Q: What is the target?

A: The C-terminal domain of a His/Gly/Thr/Pro-type tRNA ligase domain-containing protein from an uncultured Campylobacter. The site spans helices, a strand and loops, mixing hydrophobic and charged side chains.

Q: The target sequence is: AIESSHDERGCVWPRELAPFELEIIISNHKDAAAVEFAEKLYEQCRERGIRVLLDDRAERFGVKMNDFELMGFPYAVLAGKALAEGSVEFITRAGLKRQSVSADEILKFIEKKLAEKN

The 79-residue starting minibinder is: EEEEDDDEEEEELEEEARSSRNRRFYRQFREQFERLARLIGRYPRYLRHYIRRIYRYVRRHGSPFFRVFWRRLIRRFFR

Predicted structure:
């Protein structure tokens, strides 16, 4: 199970052992709406005891995504252009699966995912 | 000579600004460092397995921050 949790891009941590169980990625640090959303979600997650990493670096999106993929954290939320339409992307690192989730529902969605046992 | 000093100072200021943002990013990892130290004492083979495997990819393909962070993990926990 645990030894089978890897792919060509790296290894995926079991959630309980991962340094962070969720990463929030700001795709464009110059997008004030994305920054504000991500910082708010980050604080909400911390208040709930979620081990969350906020990637607020002034780096290109591709660098942030590459680092996420290599670190093997189980989940990520992408705060990007879809926020203008009221949604964010939720990423499951195993398989790099992406799901569009309503910005209003993302915190509940995160909690549901983290309550799942594997 | 003075022009060299100005260039080095500008480079240092730019690096410091970038480094300051990286330090805030890195600080988040520091909060988890004590947790990892406790966990590695309980699950040493398990955690060393993941740390070692991730480092294999990070040393070649990771951004500078993650290469430094993982190198410190290796140094700390693989003695």
């Amino acid at each position: 199970a645990i030894e089978s949790s890897h792919d060509e891009r790296g290894c995926v941590w079991p959630r309980e052992l991962a340094p962070f169980e969720l990463e929030i990625i700001i795709s464009n640090h110059k997008d004030a709406a994305a920054v504000e959303f991500a910082e708010k979600l980050y604080e909400q997650c911390r208040e709930r005891g979620i081990r969350v990493l906020l990637d607020d670096r002034a780096e290109r999106f591709g660098v942030k995504m590459n680092d996420f993929e290599l670190m093997g954290f189980p989940y990520a939320v992408l705060a990007g252009k879809a926020l203008a339409e009221g949604s964010v992307e939720f990423i499951t690192r195993a398989g790099l699966k992406r799901q569009s989730v309503s910005a209003d529902e993302i915190l509940k969605f995160i909690e549901k995912k983290l309550a799942e046992k594997n | 000579e003075e022009e060299e000093d100005d260039d080095e100072e500008e480079e240092e200021l730019e690096e410091e600004a970038r480094s300051s943002r990286n330090r805030r990013f890195y600080r988040q990892f520091r909060e988890q460092f004590e947790r990892l130290a406790r966990l590695i004492g309980r699950y040493p083979r398990y955690l060393r397995h993941y740390i070692r495997r991730i480092y294999r990819y990070v040393r070649r393909h990771g951004s500078p921050f993650f290469r430094v962070f993982w190198r410190r993990l290796i140094r700390r926990f693989f003695r």

How do I read the trials?

A: All structures and outcomes here are computed predictions, never laboratory measurements. Each trial is compared with the parent sequence, the best design so far. Changed residues are the binder's; those they touch are the target's.

Q: Trial 1 changes phenylalanine 25 to tyrosine, glutamine 28 to tryptophan and arginine 35 to aspartate. In the first helix, Phe25 touches Leu53, Asp55 and Arg57, while Gln28 hydrogen-bonds to Leu54's backbone and Arg35 to those of Glu16 and Ala18. Is the complex destabilised?

A: Yes, greatly, by prediction. No reliable pose emerges. Lost backbone bonds may be responsible, but the changes cannot be separated.

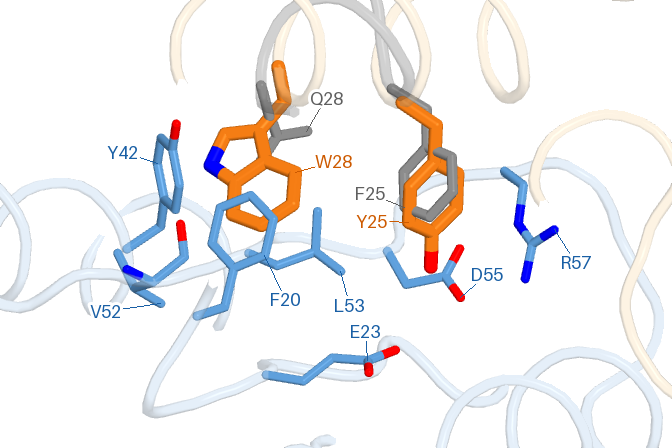
Glutamine 28 to tryptophan and phenylalanine 25 to tyrosine, overlaid on the parent pose near Phe20 and Leu53 (old side chains gray, new orange, target blue). These views use one predicted model apiece and draw its polar contacts as dashes; the text follows the consensus of the predictions, so the two can differ.

Q: Trial 2 changes glutamine 28 to glutamate, phenylalanine 29 to valine, glutamate 31 to tryptophan and isoleucine 54 to lysine. Phe29 meets Phe20, Leu53 and Phe73; Glu31 grazes Arg46; second-helix Ile54 meets Trp13 and Met71. A stronger partner?

A: No, a weaker one is predicted. Glu28 pairs with target Arg46 but loses the Leu54 bond, Val29 reaches only Leu53, and Lys54 brings charge beside Trp13. Hydrophobic packing probably suffers.

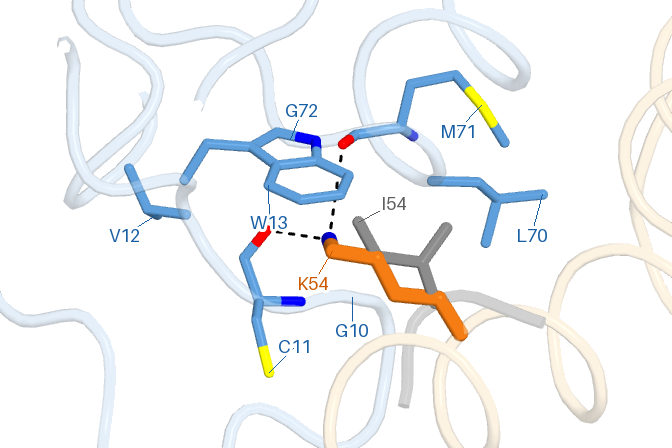
Isoleucine 54 to lysine, near Trp13 and Met71.

Q: Trial 3 changes phenylalanine 29 to glutamate, tyrosine 46 to histidine, arginine 53 to lysine and glycine 62 to leucine. Tyr46 touches Ile2, Arg53 touches Cys11, and Gly62 grazes Asp67 and Leu70. Which way does binding move?

A: Sharply downward in the prediction, with no dependable pose. Burying Glu29's charge among hydrophobic residues is one plausible cause.

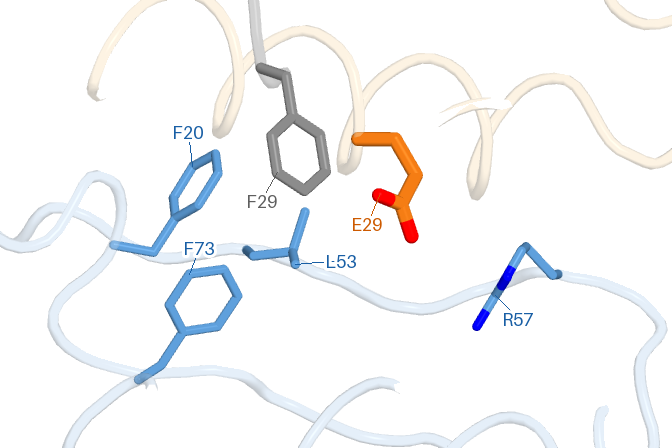
Phenylalanine 29 to glutamate, overlaid on the parent pose near Phe20, Leu53 and Phe73.

Q: Trial 4 changes tyrosine 57 to valine. The ring lies against Arg9 and Gly10. Bad news?

A: No, predicted binding rises, and the change is kept. Val57 touches Leu70 instead, perhaps a better hydrophobic match here.

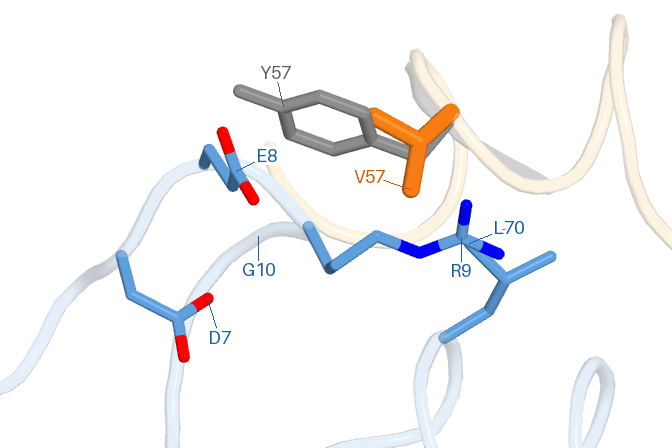
Tyrosine 57 to valine, near Arg9, Gly10 and Leu70.

Q: Trial 5 changes tyrosine 43 to tryptophan, histidine 49 to glycine, tyrosine 50 to tryptophan and serine 63 to aspartate. Tyr43 touches Leu17, His49 nothing steadily, and Tyr50 Cys11, Trp13 and Pro14. Ser63, in a loop, hydrogen-bonds to Arg57 and Asp67. Is the complex destabilised?

A: Yes, it likely is. Both tryptophans add contacts, but Asp63 loses the hydrogen bonds, possibly repelled by Asp67. Glycine may also loosen the helix.

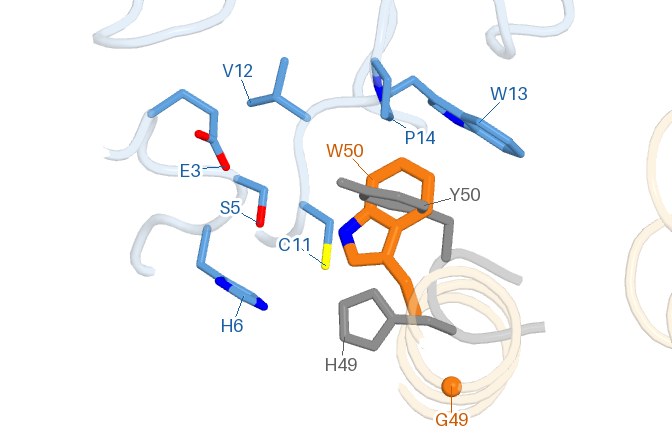
Tyrosine 50 to tryptophan and histidine 49 to glycine, near Trp13 and Pro14.

Q: Trial 6 changes phenylalanine 25 to tryptophan, arginine 35 to aspartate and histidine 61 to isoleucine. His61's backbone bonds to Asn66. A stronger partner?

A: No, a far weaker one is predicted, without a credible pose. Asp35, shared with trial 1, cannot replace arginine's hydrogen bonds to backbone oxygens, making it a suspect.

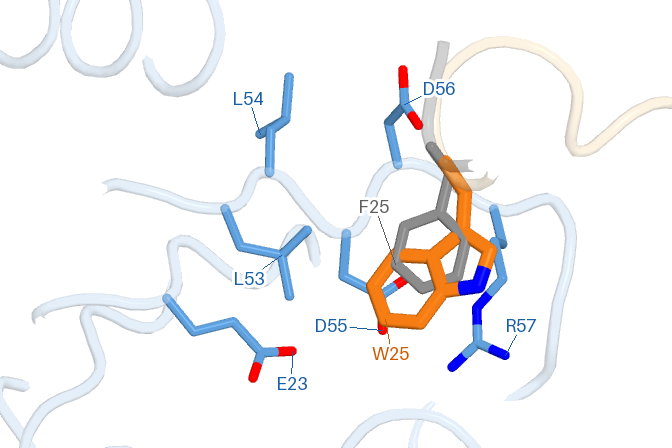
Phenylalanine 25 to tryptophan, near Leu53, Asp55 and Arg57.

Q: Trial 7 changes glutamine 32 to arginine, tyrosine 50 to glutamate, arginine 60 to lysine and valine 68 to isoleucine. Gln32 touches Pro19 and Phe20; Arg60 and Val68 have no steady partners. Which way does binding move?

A: Downward, as modelled. Arg32 bonds to Pro19's backbone, but Glu50 loses contact, and the second helix gives up packing on Leu70 and Met71. Charge probably suits position 50 poorly.

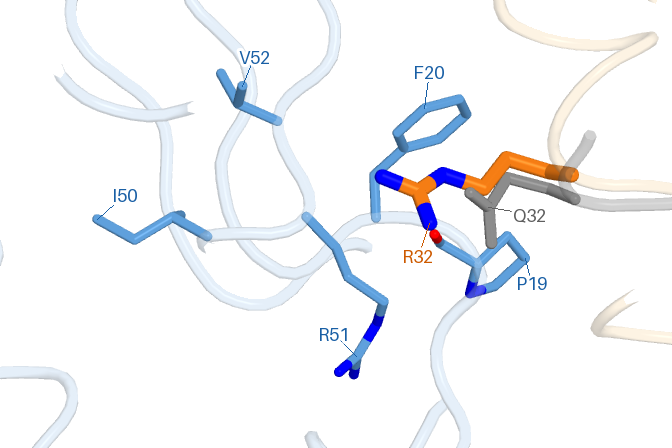
Glutamine 32 to arginine, near Pro19, Phe20 and Arg51.

Q: Trial 8 changes isoleucine 54 to alanine, between Trp13 and Met71. Bad news?

A: Yes, predicted binding suffers. Ala54 only brushes Cys11, apparently too short to bridge those hydrophobic side chains.

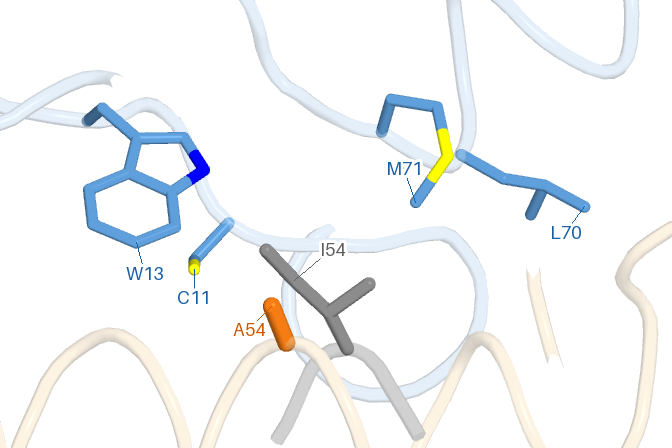
Isoleucine 54 to alanine, near Trp13 and Met71.

Q: Trial 9 changes phenylalanine 25 to tyrosine, leucine 47 to methionine and phenylalanine 66 to leucine. Leu47 touches Trp13; third-helix Phe66 touches Asp67 and Met71. Is the complex destabilised?

A: No, it is likely much stabilised, and all three are kept. Tyr25 and Leu66 retain their partners, Met47 also reaches Leu17, and binder Gln28 gains a hydrogen bond to Tyr42. Flexible methionine may fit better, and tyrosine's hydroxyl may suit its polar neighbours, but neither is tested alone.

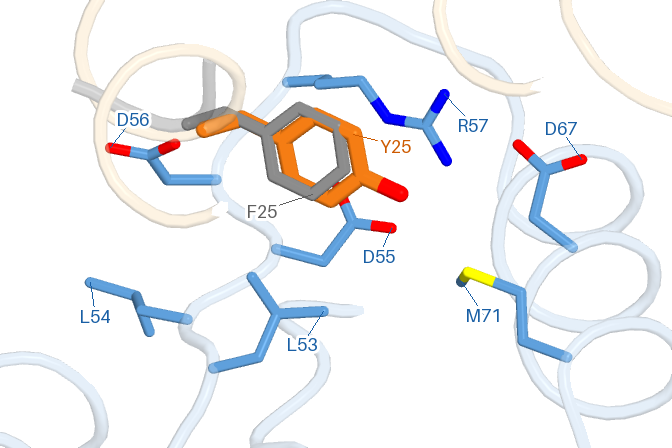
Phenylalanine 25 to tyrosine, near Leu53, Asp55 and Arg57.

Q: Trial 10 changes leucine 36 to glutamine, tyrosine 46 to arginine, tyrosine 50 to leucine and isoleucine 51 to tyrosine. Leu36 touches Pro19, Tyr46 now touches Leu17, Tyr50 covers Trp13 and Pro14, and Ile51 grazes Trp13. A stronger partner?

A: Yes, by prediction, so all four carry forward. Gln36 bonds to Leu17's backbone, Tyr51 settles against Trp13, and positions 46 and 50 keep those partners. Binder Glu31 also gains a salt bridge to target Arg46. These additions may share the credit.

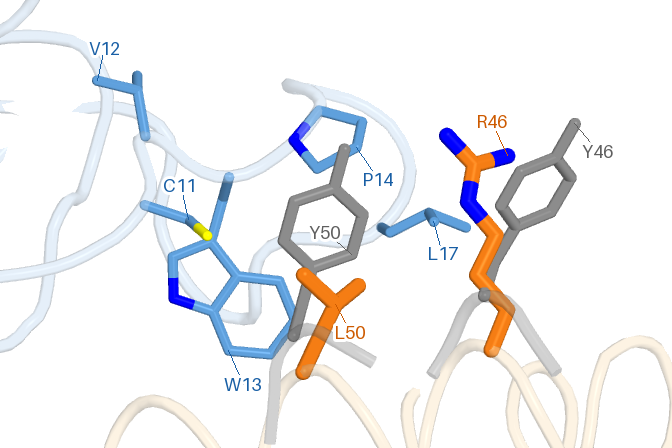
Tyrosine 50 to leucine and tyrosine 46 to arginine, near Trp13, Pro14 and Leu17.

Q: Trial 11 changes isoleucine 54 to tryptophan, valine 57 to phenylalanine and phenylalanine 65 to tryptophan. Phe65 rests on Arg57. Which way does binding move?

A: Steeply downward, the prediction says. Trp54 touches more residues, but Phe57 leaves Leu70, Trp65 hardly reaches Arg57, and binder Met47 loses Trp13. The added bulk may displace neighbours.

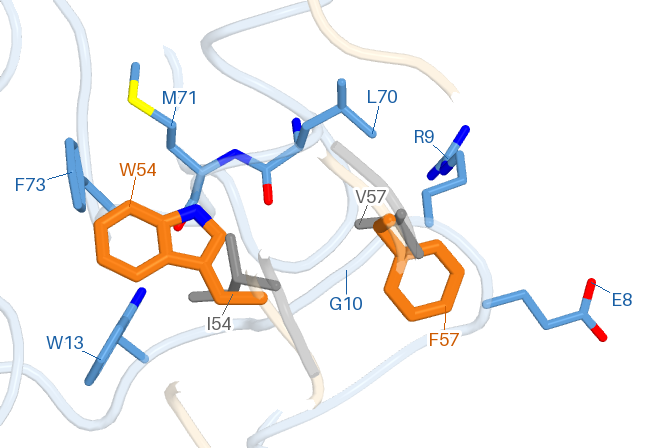
Isoleucine 54 to tryptophan and valine 57 to phenylalanine, near Trp13, Leu70 and Met71.

Q: Trial 12 changes arginine 21 to lysine, arginine 46 to lysine and phenylalanine 65 to leucine. Arg21 touches His29, Arg57 and Ala58 and bonds to Asp56's backbone. Bad news?

A: No, predicted binding barely moves, and the parent sequence stays. Lys21 touches only Asp56, Lys46 keeps Leu17, and Leu65 loses contact. New packing elsewhere may compensate.

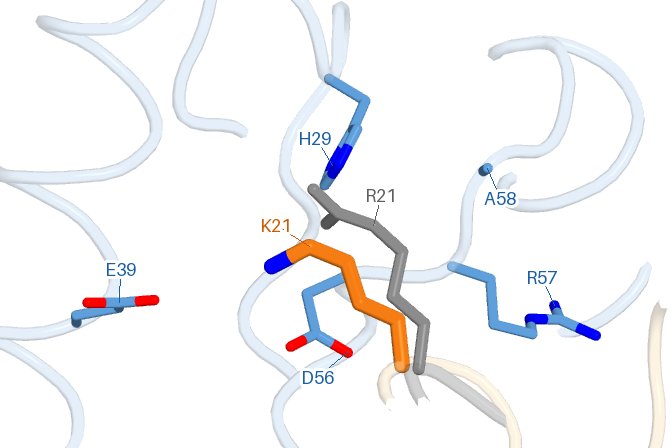
Arginine 21 to lysine, near His29 and Asp56.

Q: Trial 13 changes phenylalanine 29 to alanine, tyrosine 43 to proline and leucine 50 to methionine. They touch the Phe20 patch, Leu17, and Trp13 with Pro14, respectively. Is the complex destabilised?

A: Yes, severely, as computed. Ala29 scarcely reaches its patch, Pro43 loses Leu17, and Met50 keeps only Trp13. Lost hydrophobic packing is the likely reason.

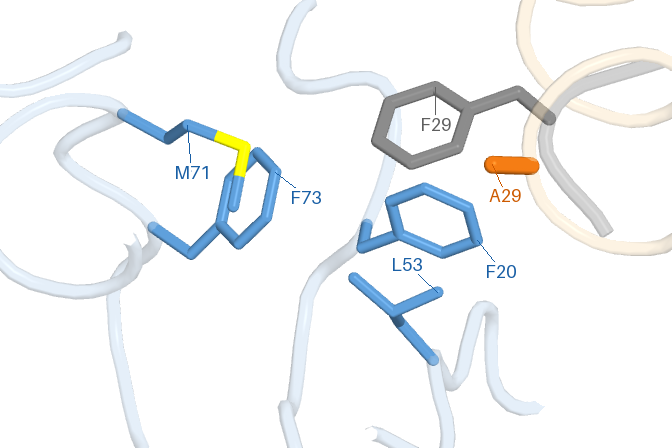
Phenylalanine 29 to alanine, near Phe20, Leu53 and Phe73.

Q: Trial 14 changes arginine 24 to alanine, phenylalanine 29 to tyrosine, glutamine 36 to glutamate and isoleucine 54 to alanine. Arg24 forms salt bridges with Glu39 and Asp56. A stronger partner?

A: No, a much weaker one is predicted, with no trustworthy pose. Ala54 is unfavorable even alone, and removing salt bridges and Gln36's hydrogen-bond donor probably compounds that.

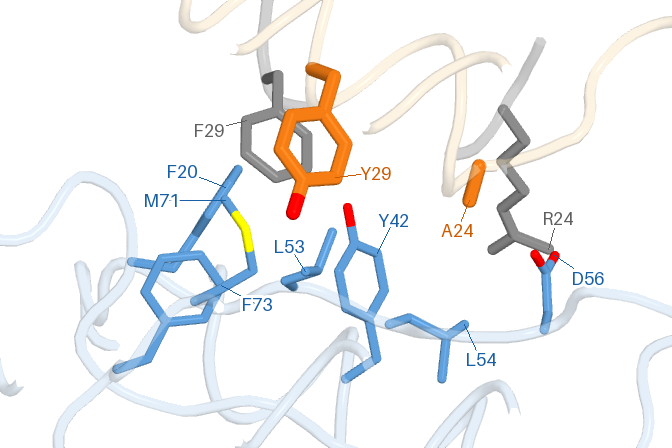
Phenylalanine 29 to tyrosine and arginine 24 to alanine, near Phe20 and Asp56.

Q: Trial 15 changes glutamine 28 to asparagine, arginine 46 to glycine and valine 57 to threonine. They touch Tyr42 and Leu54, Leu17, and Leu70, respectively. Which way does binding move?

A: Far downward in the model, and the pose shifts. Thr57 keeps Leu70, but Gly46 loses Leu17. Asn28 retains only the Tyr42 bond, seemingly too short for Leu54's backbone.

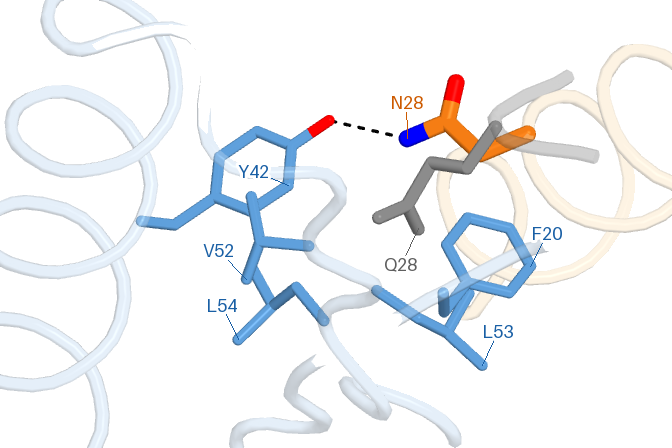
Glutamine 28 to asparagine, near Tyr42 and Leu54.

Q: Trial 16 changes valine 57 to tyrosine, at the Leu70 contact. Bad news?

A: No, it is predicted to be neutral, so valine stays. Tyr57 returns to Arg9 and Gly10. Valine's earlier advantage evidently depends on the surrounding sequence, in a way these contacts don't explain.

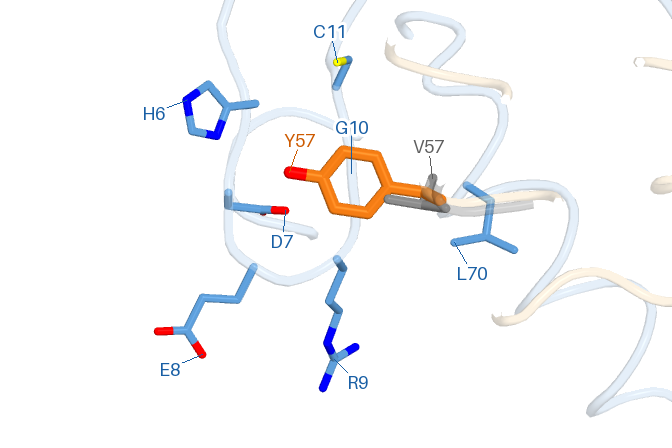
Valine 57 to tyrosine, near Arg9, Gly10 and Leu70.

Q: Which design is best overall?

A: Trial 10's, which includes the changes from trials 4 and 9 and is predicted to bind far better than the start: EEEEDDDEEEEELEEEARSSRNRRYYRQFREQFERQARLIGRYPRRMRHLYRRIYRVVRRHGSPFLRVFWRRLIRRFFR

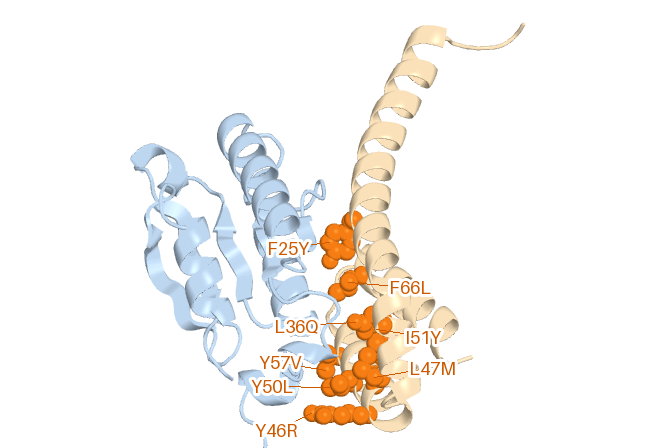
The final complex, target pale blue and binder pale orange, with changed side chains as orange spheres.

Q: What does this target want from a binder?

A: The predictions favor hydrophobic packing edged by hydrogen bonds. On the binder's first helix, that means Phe29 against Phe20, Leu53 and Phe73, tyrosine or phenylalanine at 25, and Gln28, Arg35 and Gln36 reaching target backbone. Binder Arg24 and Glu31 supply salt bridges.

The second helix covers Trp13 with Met47, Leu50, Tyr51 and Ile54, the last also reaching Met71, while binder Ser63 bonds to Asp67. Binder positions 21, 57 and 65 allow some variation.

The predictions disfavor shrinking Ile54 to alanine. Less certainly, since these changes come in groups, they disfavor replacing Phe29 or Gln28, charge or great bulk at 54, and acidic side chains at 35, 50 or 63.